The site on this leucine-rich repeat domain-containing protein from Paenibacillaceae posed a mixed chemical problem. A short strand offered backbone groups for hydrogen bonding, with charged side chains nearby, while the adjoining helical stretch presented a largely nonpolar surface. A binder had to accommodate both.

Target sequence: MKKYLAGLLITFVICLGLPGQAYMEASNQQPLAFEDFKLEQAIKSLLNKNDDESLTKEDLESLTDVPLSGKEIKSLQGLEYAVNVTTLELDSNQIEDIKPLRKLTKLTDLSILRNQINDLSPLAGLV

Starting minibinder, 80 residues: EEKKKLRIYIYELEDDTFVLRFYLDGEDEPGVNIHLDFSNAESLEEKLEEIFGDKDYSNYEVEFARRDRDEEEEEEEEED

The two are predicted to dock like this:
Amino acid sequence: MKKYLAGLLITFVICLGLPGQAYMEASNQQPLAFEDFKLEQAIKSLLNKNDDESLTKEDLESLTDVPLSGKEIKSLQGLEYAVNVTTLELDSNQIEDIKPLRKLTKLTDLSILRNQINDLSPLAGLV
Amino acid sequence: EEKKKLRIYIYELEDDTFVLRFYLDGEDEPGVNIHLDFSNAESLEEKLEEIFGDKDYSNYEVEFARRDRDEEEEEEEEED
């Protein structure tokens, strides 16, 4: 194998040499619970995950352009972890509560046409 | 603690659809664009005034405006 100096951290071995780093990655790999199965499945589809795989905080943080229109979604719980999302399409769902969106401050384009939203106050969080 | 400027523009489209554009202090481009349905422009503006007129947003100088969809879109298209 290759001979390298004392900073001998092969990419995958680096995690083994630093327990704190391994714990941090394991924390980001913890399964997230979703209230709405339709939302969970739609996100898994975007990430090319199988039904038996779990969504993690890292998965949600990787989302930037999120097309979720027409997915029969009723609850956005869980999307609050998508802190890097910039474009979010939620048209033609059954959403009433948009509070999960209120801290997604990187959003630049949000579409929520044809839903059942009656409280717009969470939109104030986007400024 | 200078107040930040927030301009909230309401663009009425067809079929009771609207675009909200939030312009943050010193920005030439909208910070966020939101497409939504609402019963009418007057009721939408009243709701937004209630939300952004709350004491929680007293650090903002808030300006509301209604614009025709075509007015702003035409200006952008003509710059070609």

Every structure and binding effect described here was computed, and none was measured. Residues numbered above 100 belong to the target, and all others mentioned belong to the binder.

In the starting model, the binder's third strand paired with the backbone of target T108, L110 and I112, while its first helix and nearby loops covered L120, S121 and A124. Each variant was made from the best design so far, called the working design.

## Variant 1: four nonpolar or aromatic residues

The edits were L24→E, L44→D, F52→L and Y57→K. Binder F52 and Y57 had rested on target A124, while L24 grazed V127 and L44 grazed L120.

Predicted affinity decreased, so the starting design was kept. E24 lay against V127 and binder E50 gained a backbone hydrogen bond to L120, but L52 only brushed S121, and D44 and K57 had no lasting contact. Removing two rings from A124 may have outweighed the gains, even though binder F22 now reached it.

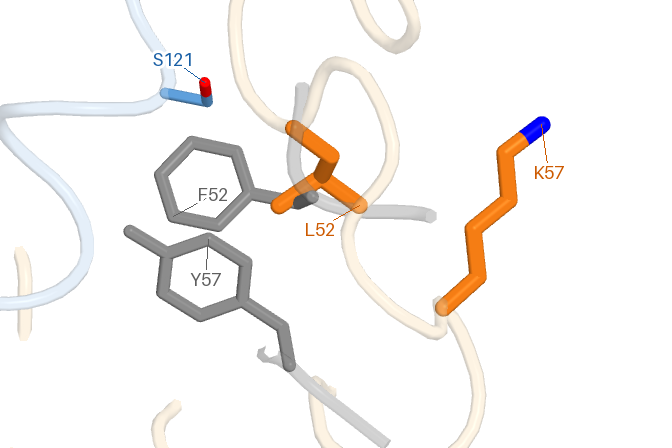
F52→L and Y57→K near target S121, with the old binder overlaid on the new pose, old side chains in gray, new ones in orange and target residues in blue. These views use one predicted model apiece and draw its polar contacts as dashes; the text counts only contacts that most of the models share.

## Variant 2: along the pairing strand

G31→A, N33→R and H35→K all fell on the third strand. G31 had skimmed target L107 and T108. N33 and H35 supplied the backbone pairing, with H35 also lying across S111 and L113.

Predicted affinity was higher, and this became the working design. The pairing persisted, and R33 formed a salt bridge with target D109. Because A31 and K35 reproduced the earlier contacts, that charge pair was the likeliest contributor, although it was not tested alone.

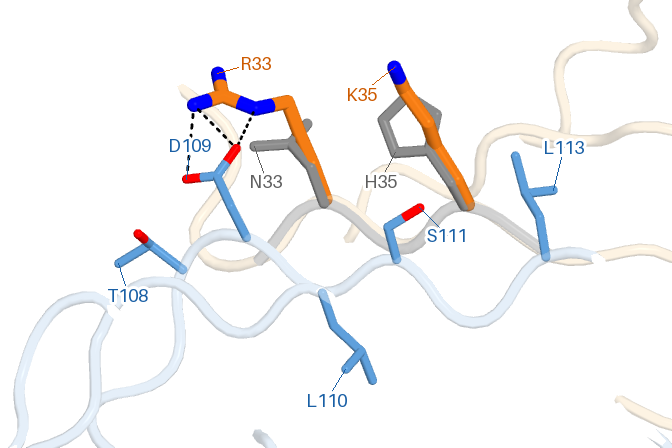
H35→K and N33→R beside target T108, D109, L110, S111 and L113.

## Variant 3: redistributing rings

This variant combined L20→F, R33→H, F52→I and Y57→I. L20 had lightly touched target L123, and R33 paired with D109. F52 covered A124 and V127, with Y57 also on A124.

The modelled interaction got much weaker, and the edits were discarded. H33 still met D109 but formed no salt bridge, and F20, I52 and I57 had no stable hold on the target. Losing both charge pairing and aromatic cover probably explained the drop.

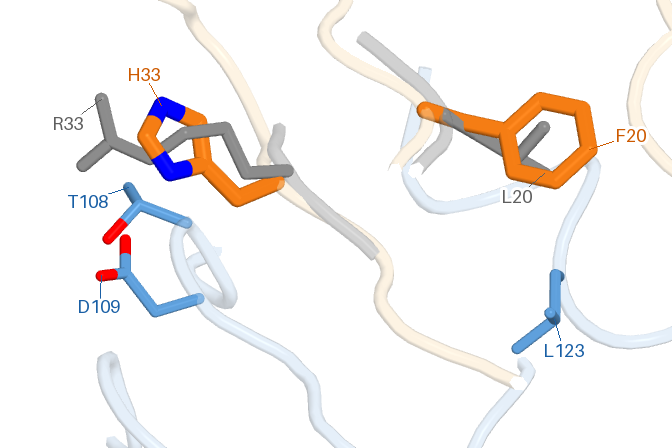
R33→H and L20→F with target T108, D109 and L123.

## Variant 4: two charges and a methyl group

Next came D37→N, K47→E and I51→V. D37 had contacted target L113 and hydrogen-bonded to the R114 backbone. In the binder's first helix, K47 grazed L120 and I51 sat against L120 and S121.

Predicted affinity was essentially unchanged, so none was adopted. N37 preserved the aspartate's contacts, and V51 covered L120, S121 and A124. E47 hydrogen-bonded to the L120 backbone but approached the similarly charged D119, effects that may have cancelled.

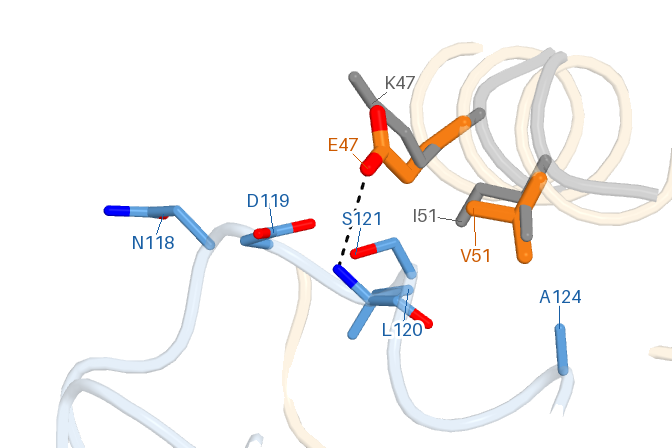
I51→V and K47→E near target N118, D119, L120, S121 and A124.

## Variant 5: strand, loop and second helix

Here D37→N returned with I34→V, Y57→F and E72→Y. D37 had met target L113 and R114, I34 lay against L110 and L123, and Y57 rested on A124. E72 had no regular target partner.

Predicted affinity increased, and all four edits entered the working design. Each position retained the same partners, with Y72 still having none, so the contacts did not explain the gain.

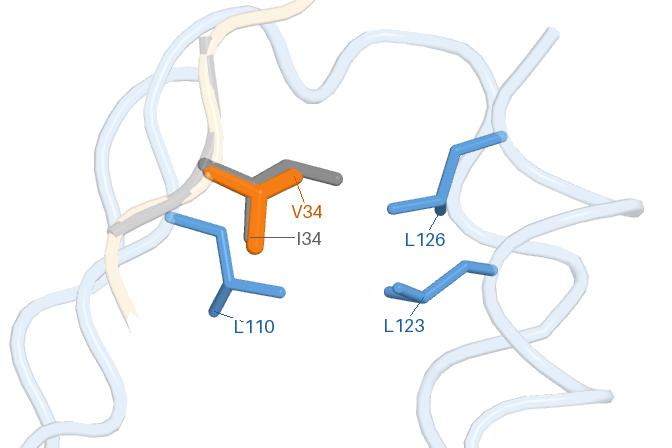
I34→V among target L110, L123 and L126.

## Variant 6: strand and first helix

V32→L, K47→E and G53→S were tried together. V32 had leaned on target L126, K47 just reached L120, and G53 made no consistent contact.

The modelled interaction stayed about as strong, and the working design stood. L32 added contacts with L107 and T108, while binder V34 traded L123 for I112. E47 met L120 but again sat near D119, where repulsion may have offset the extra packing.

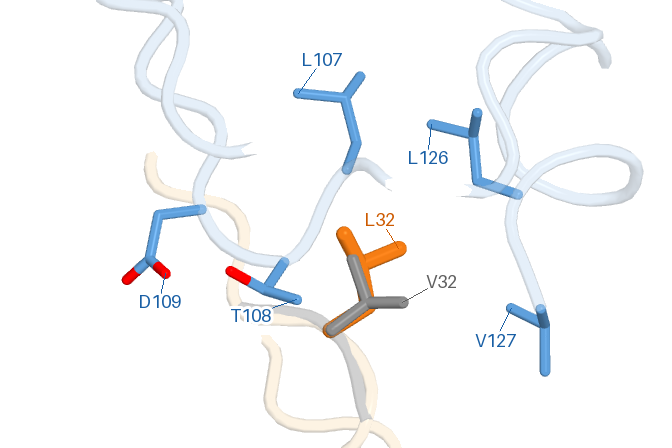
V32→L with target L107, T108, D109, L126 and V127.

## Variant 7: around target L120

The edits were L36→K, K47→S, I51→N and F52→Y. L36 had touched target I112 and L120, and K47 grazed L120. Together, I51 and F52 covered L120, S121, A124 and V127.

Predicted affinity was far lower, and the variant was dropped. The binder shifted, and although K36 hydrogen-bonded to the I117 backbone, N51 retained only S121 and Y52 only A124. Binder F38 also left L120. More polar side chains probably suited this hydrophobic patch poorly, since burying them requires stripping away water.

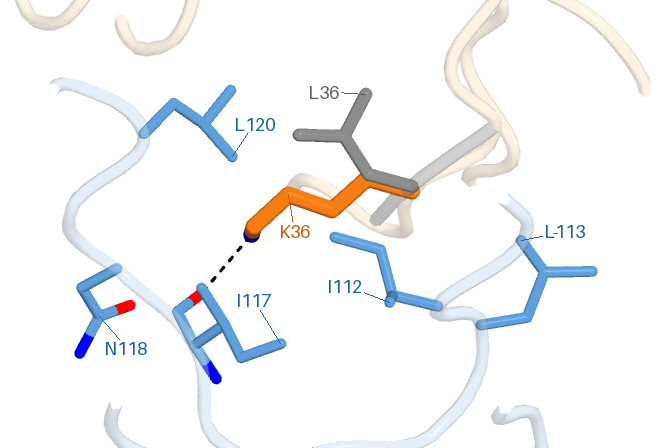
L36→K beside target I112, L113, I117, N118 and L120.

## Variant 8: four strand positions

A31→S, V34→I, K35→N and N37→L altered the third strand. A31 had skimmed target L107 and T108, V34 met L110 and L123, and K35 lay over S111 and L113. N37 touched L113 and bonded to the R114 backbone.

The combination was expected to hurt binding and was not kept. S31 and I34 retained their predecessors' partners, and N35 added a hydrogen bond to S111. Leucine's side chain, however, could not hydrogen-bond to R114, and binder T17 lost L113. Either loss may have contributed.

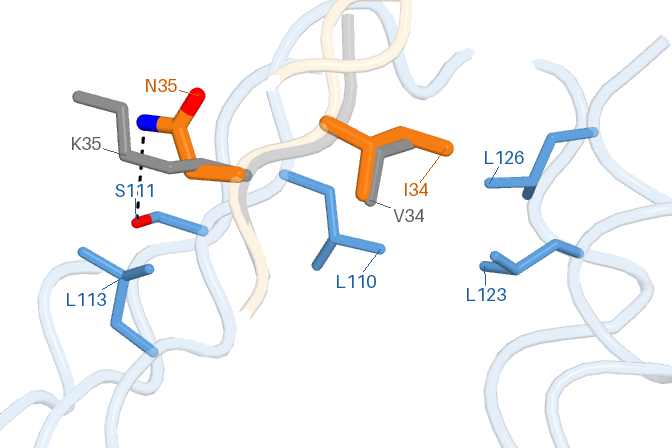
K35→N and V34→I with target L110, S111, L113, L123 and L126.

## Variant 9: reversing loop charges

D28→K and K55→E, at loop positions without stable target contacts, accompanied V32→L, where valine had touched target L126.

Predicted affinity hardly moved, leaving the working design in place. Neither loop residue engaged the target. L32 added T108, but binder V34 again lost L123, suggesting that leucine redistributed packing without improving it.

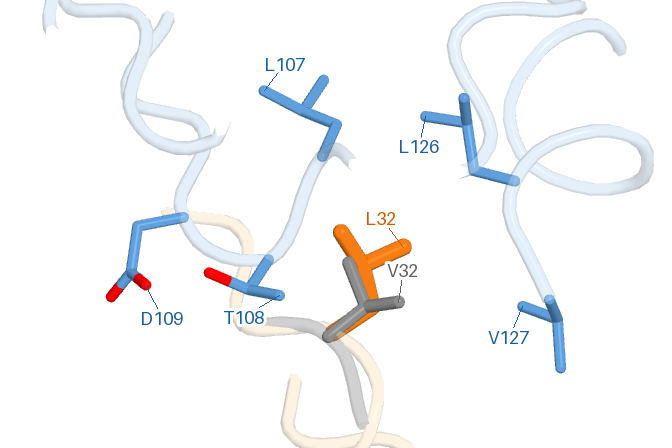
V32→L near target L107, T108, D109, L126 and V127.

## Variant 10: changing side-chain shapes

This set comprised L24→I, A31→V, L44→K and I51→Y. Binder L24, A31 and L44 had made only glancing contacts, whereas I51 spanned target L120, S121 and A124.

Predicted affinity decreased sharply, and the set was rejected. V31 stayed peripheral, while I24 and K44 lacked steady partners. Y51 met N118 and made a backbone hydrogen bond with L120, but neighbouring F52 left A124 and V127 for L120. The bulkier tyrosine may have disturbed how the helix sat.

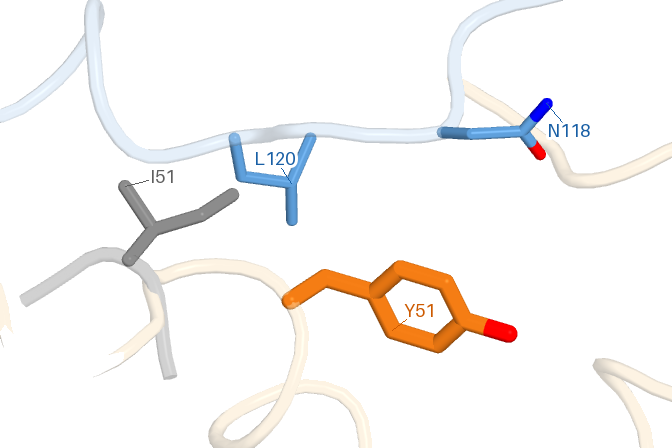
I51→Y near target N118 and L120, with the old binder overlaid on the new pose.

## Variant 11: arginine, tryptophan and glycine

L6→R, F38→W, L44→G and I51→R replaced four hydrophobic residues. L6 had rested on target V127, and the others touched L120, L44 only faintly.

A much weaker modelled interaction ruled this variant out. R6 still reached V127 and W38 bonded to the N118 backbone, but G44 and R51 had no lasting contact. The binder moved, and its strands lost packing against S111, L113 and L123. Charges beside nonpolar surface, and a helix-loosening glycine, were plausible causes.

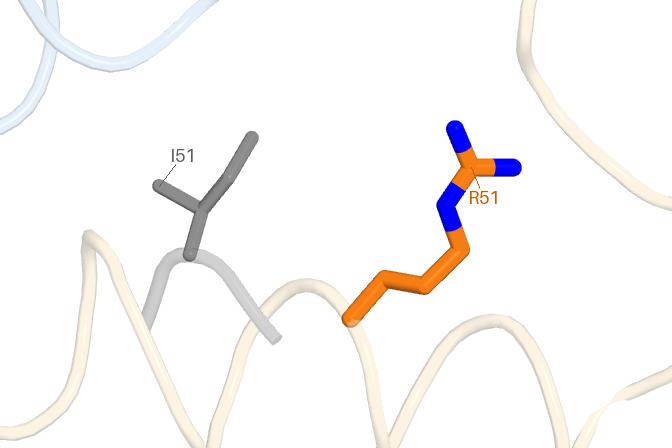
I51→R, with the old binder overlaid on the new pose.

## Variant 12: three strands and a loop

The edits were L6→I, L20→V, K35→F and F57→L. L6 had contacted target V127, L20 brushed L123, K35 covered S111 and L113, and F57 sat on A124.

Predicted affinity was lower, so the working design remained. F35 kept the lysine's contacts, but I6 only grazed V127, and V20 and L57 lost their partners. Thinner coverage of the nonpolar surface seemed the likeliest reason.

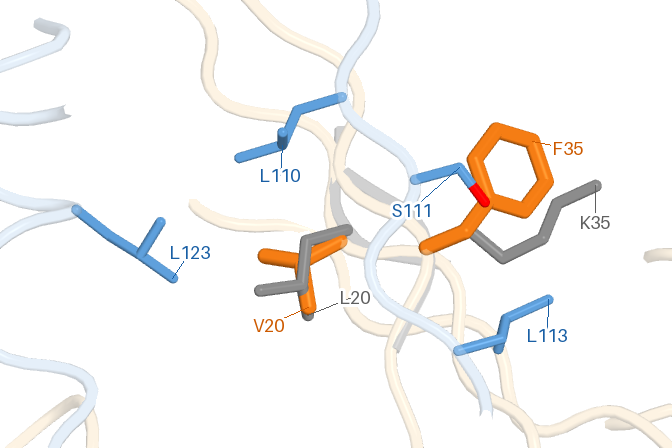
K35→F and L20→V beside target L110, S111, L113 and L123.

## Variant 13: two ends of the site

F22→L and L24→S came with N37→R and F38→E. F22 and, more lightly, L24 had touched target V127. N37 engaged L113 and the R114 backbone, and F38 lay on L120.

These edits were expected to hurt binding greatly and were set aside. L22 and S24 stayed by V127, although binder F52 lost it. R37 gave up the hydrogen bond and brought positive charge close to R114, while E38 scarcely reached L120. Repulsion and lost packing probably acted together.

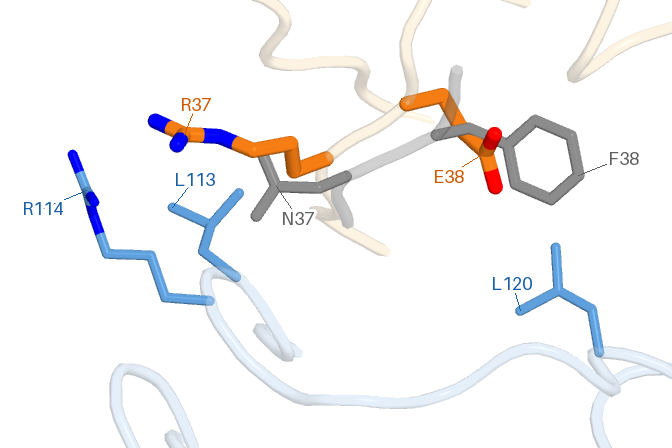
N37→R and F38→E with target L113, R114 and L120.

## Variant 14: two strands and a helix

This variant carried L24→A, A31→L, L36→E and K47→R. L36 had nestled against target I112 and L120, while the other three touched the target only lightly.

Predicted affinity was far lower, and nothing was carried forward. The binder could not be placed reliably, so its new contacts were unknown. On chemical grounds, a carboxylate facing two hydrophobic side chains was a plausible cause.

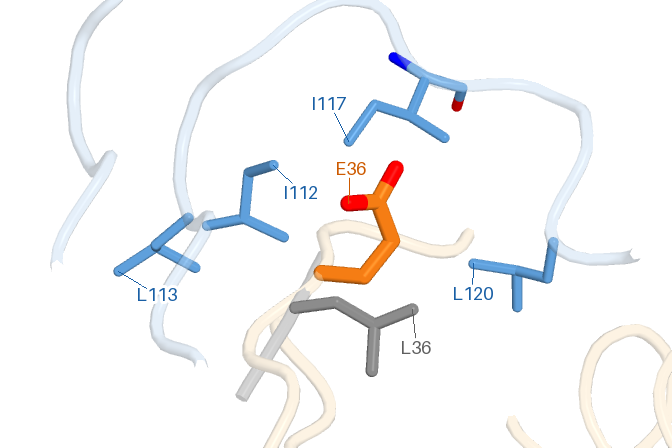
L36→E with target I112, L113, I117 and L120.

## Variant 15: facing the target's final residues

L20→A, L24→F and F52→E were combined. L20 had grazed target L123 and L24 had grazed V127, while F52 covered A124 and V127.

The modelled interaction became far weaker, and the working design was retained. F24 settled against V127, but A20 and E52 had no stable partners, and binder F38 lost L120. A ring at position 24 apparently could not make up for these losses.

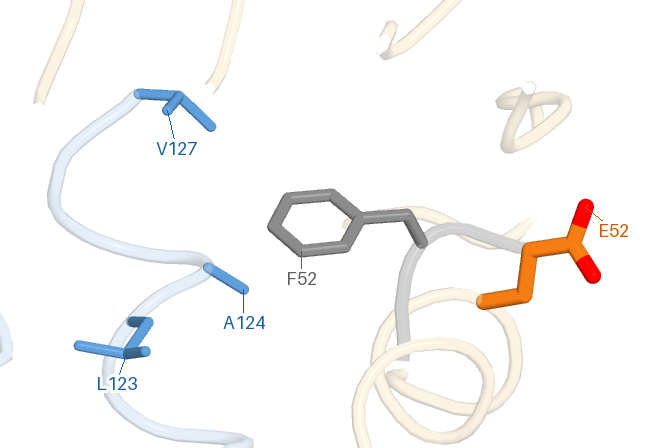
F52→E near target L123, A124 and V127.

## Variant 16: relocating a phenylalanine

The edits were L6→N, V34→F and F52→L. L6 had met target V127, V34 touched L110 and L123, and F52 spanned A124 and V127.

Predicted affinity decreased greatly, and the edits were not adopted. F34 extended to L126 and V127, but N6 lost contact and L52 only brushed A124. Binder V32, I51 and F57 each lost a partner too. The new ring may have crowded the interface while the smaller residues left gaps.

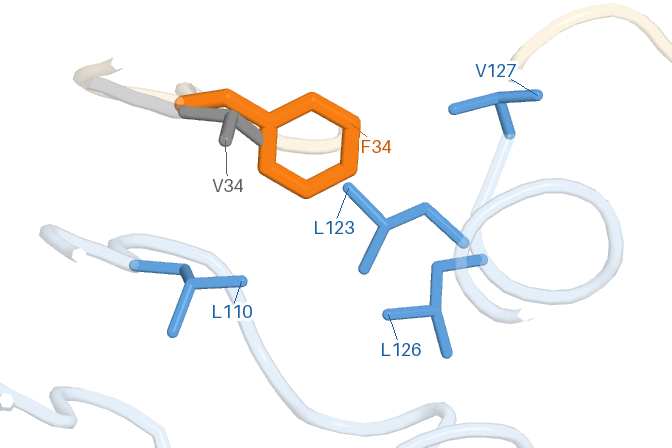
V34→F among target L110, L123, L126 and V127.

## What the predictions favored

Variant 5 was the best design overall, with a confidently modelled interface and far higher predicted affinity than the start. It carried G31→A, N33→R, I34→V, H35→K, D37→N, Y57→F and E72→Y.

Final sequence: EEKKKLRIYIYELEDDTFVLRFYLDGEDEPAVRVKLNFSNAESLEEKLEEIFGDKDFSNYEVEFARRDRDEYEEEEEEED

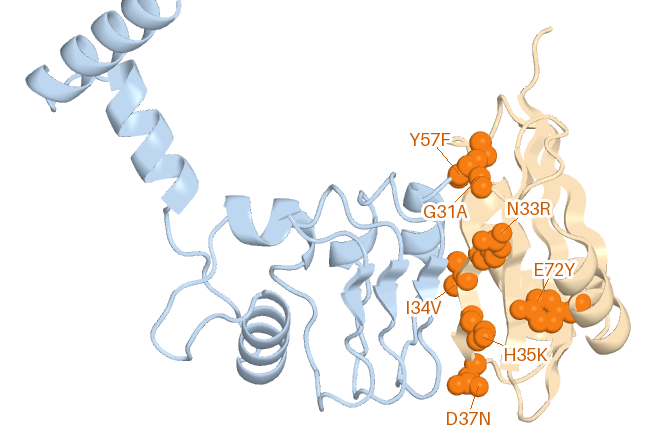
The final complex, with the target in pale blue, the binder in pale orange and side chains that differ from the start as orange spheres.

Along the target's strand, the predictions favored backbone pairing through binder positions 33 and 35, with arginine at 33 opposite D109 and lysine at 35 across S111 and L113. They also favored a compact nonpolar residue at 34 against L110 and L123, and a small hydrogen-bonding side chain at 37 for the R114 backbone.

Over the nonpolar surface, they favored continuous hydrophobic cover: binder L36, F38 and isoleucine or valine at 51 around target L120, phenylalanines at 52 and 57 on A124, and L6 and F22 on V127. Every variant that replaced F52 had lower predicted affinity, though each included other edits.

The predictions disfavored combinations that put polar or charged residues into this cover, bulky rings at 34 or 51, or positive charge at 37 beside target R114. Extra contacts elsewhere did not compensate when the central hydrophobic packing was lost.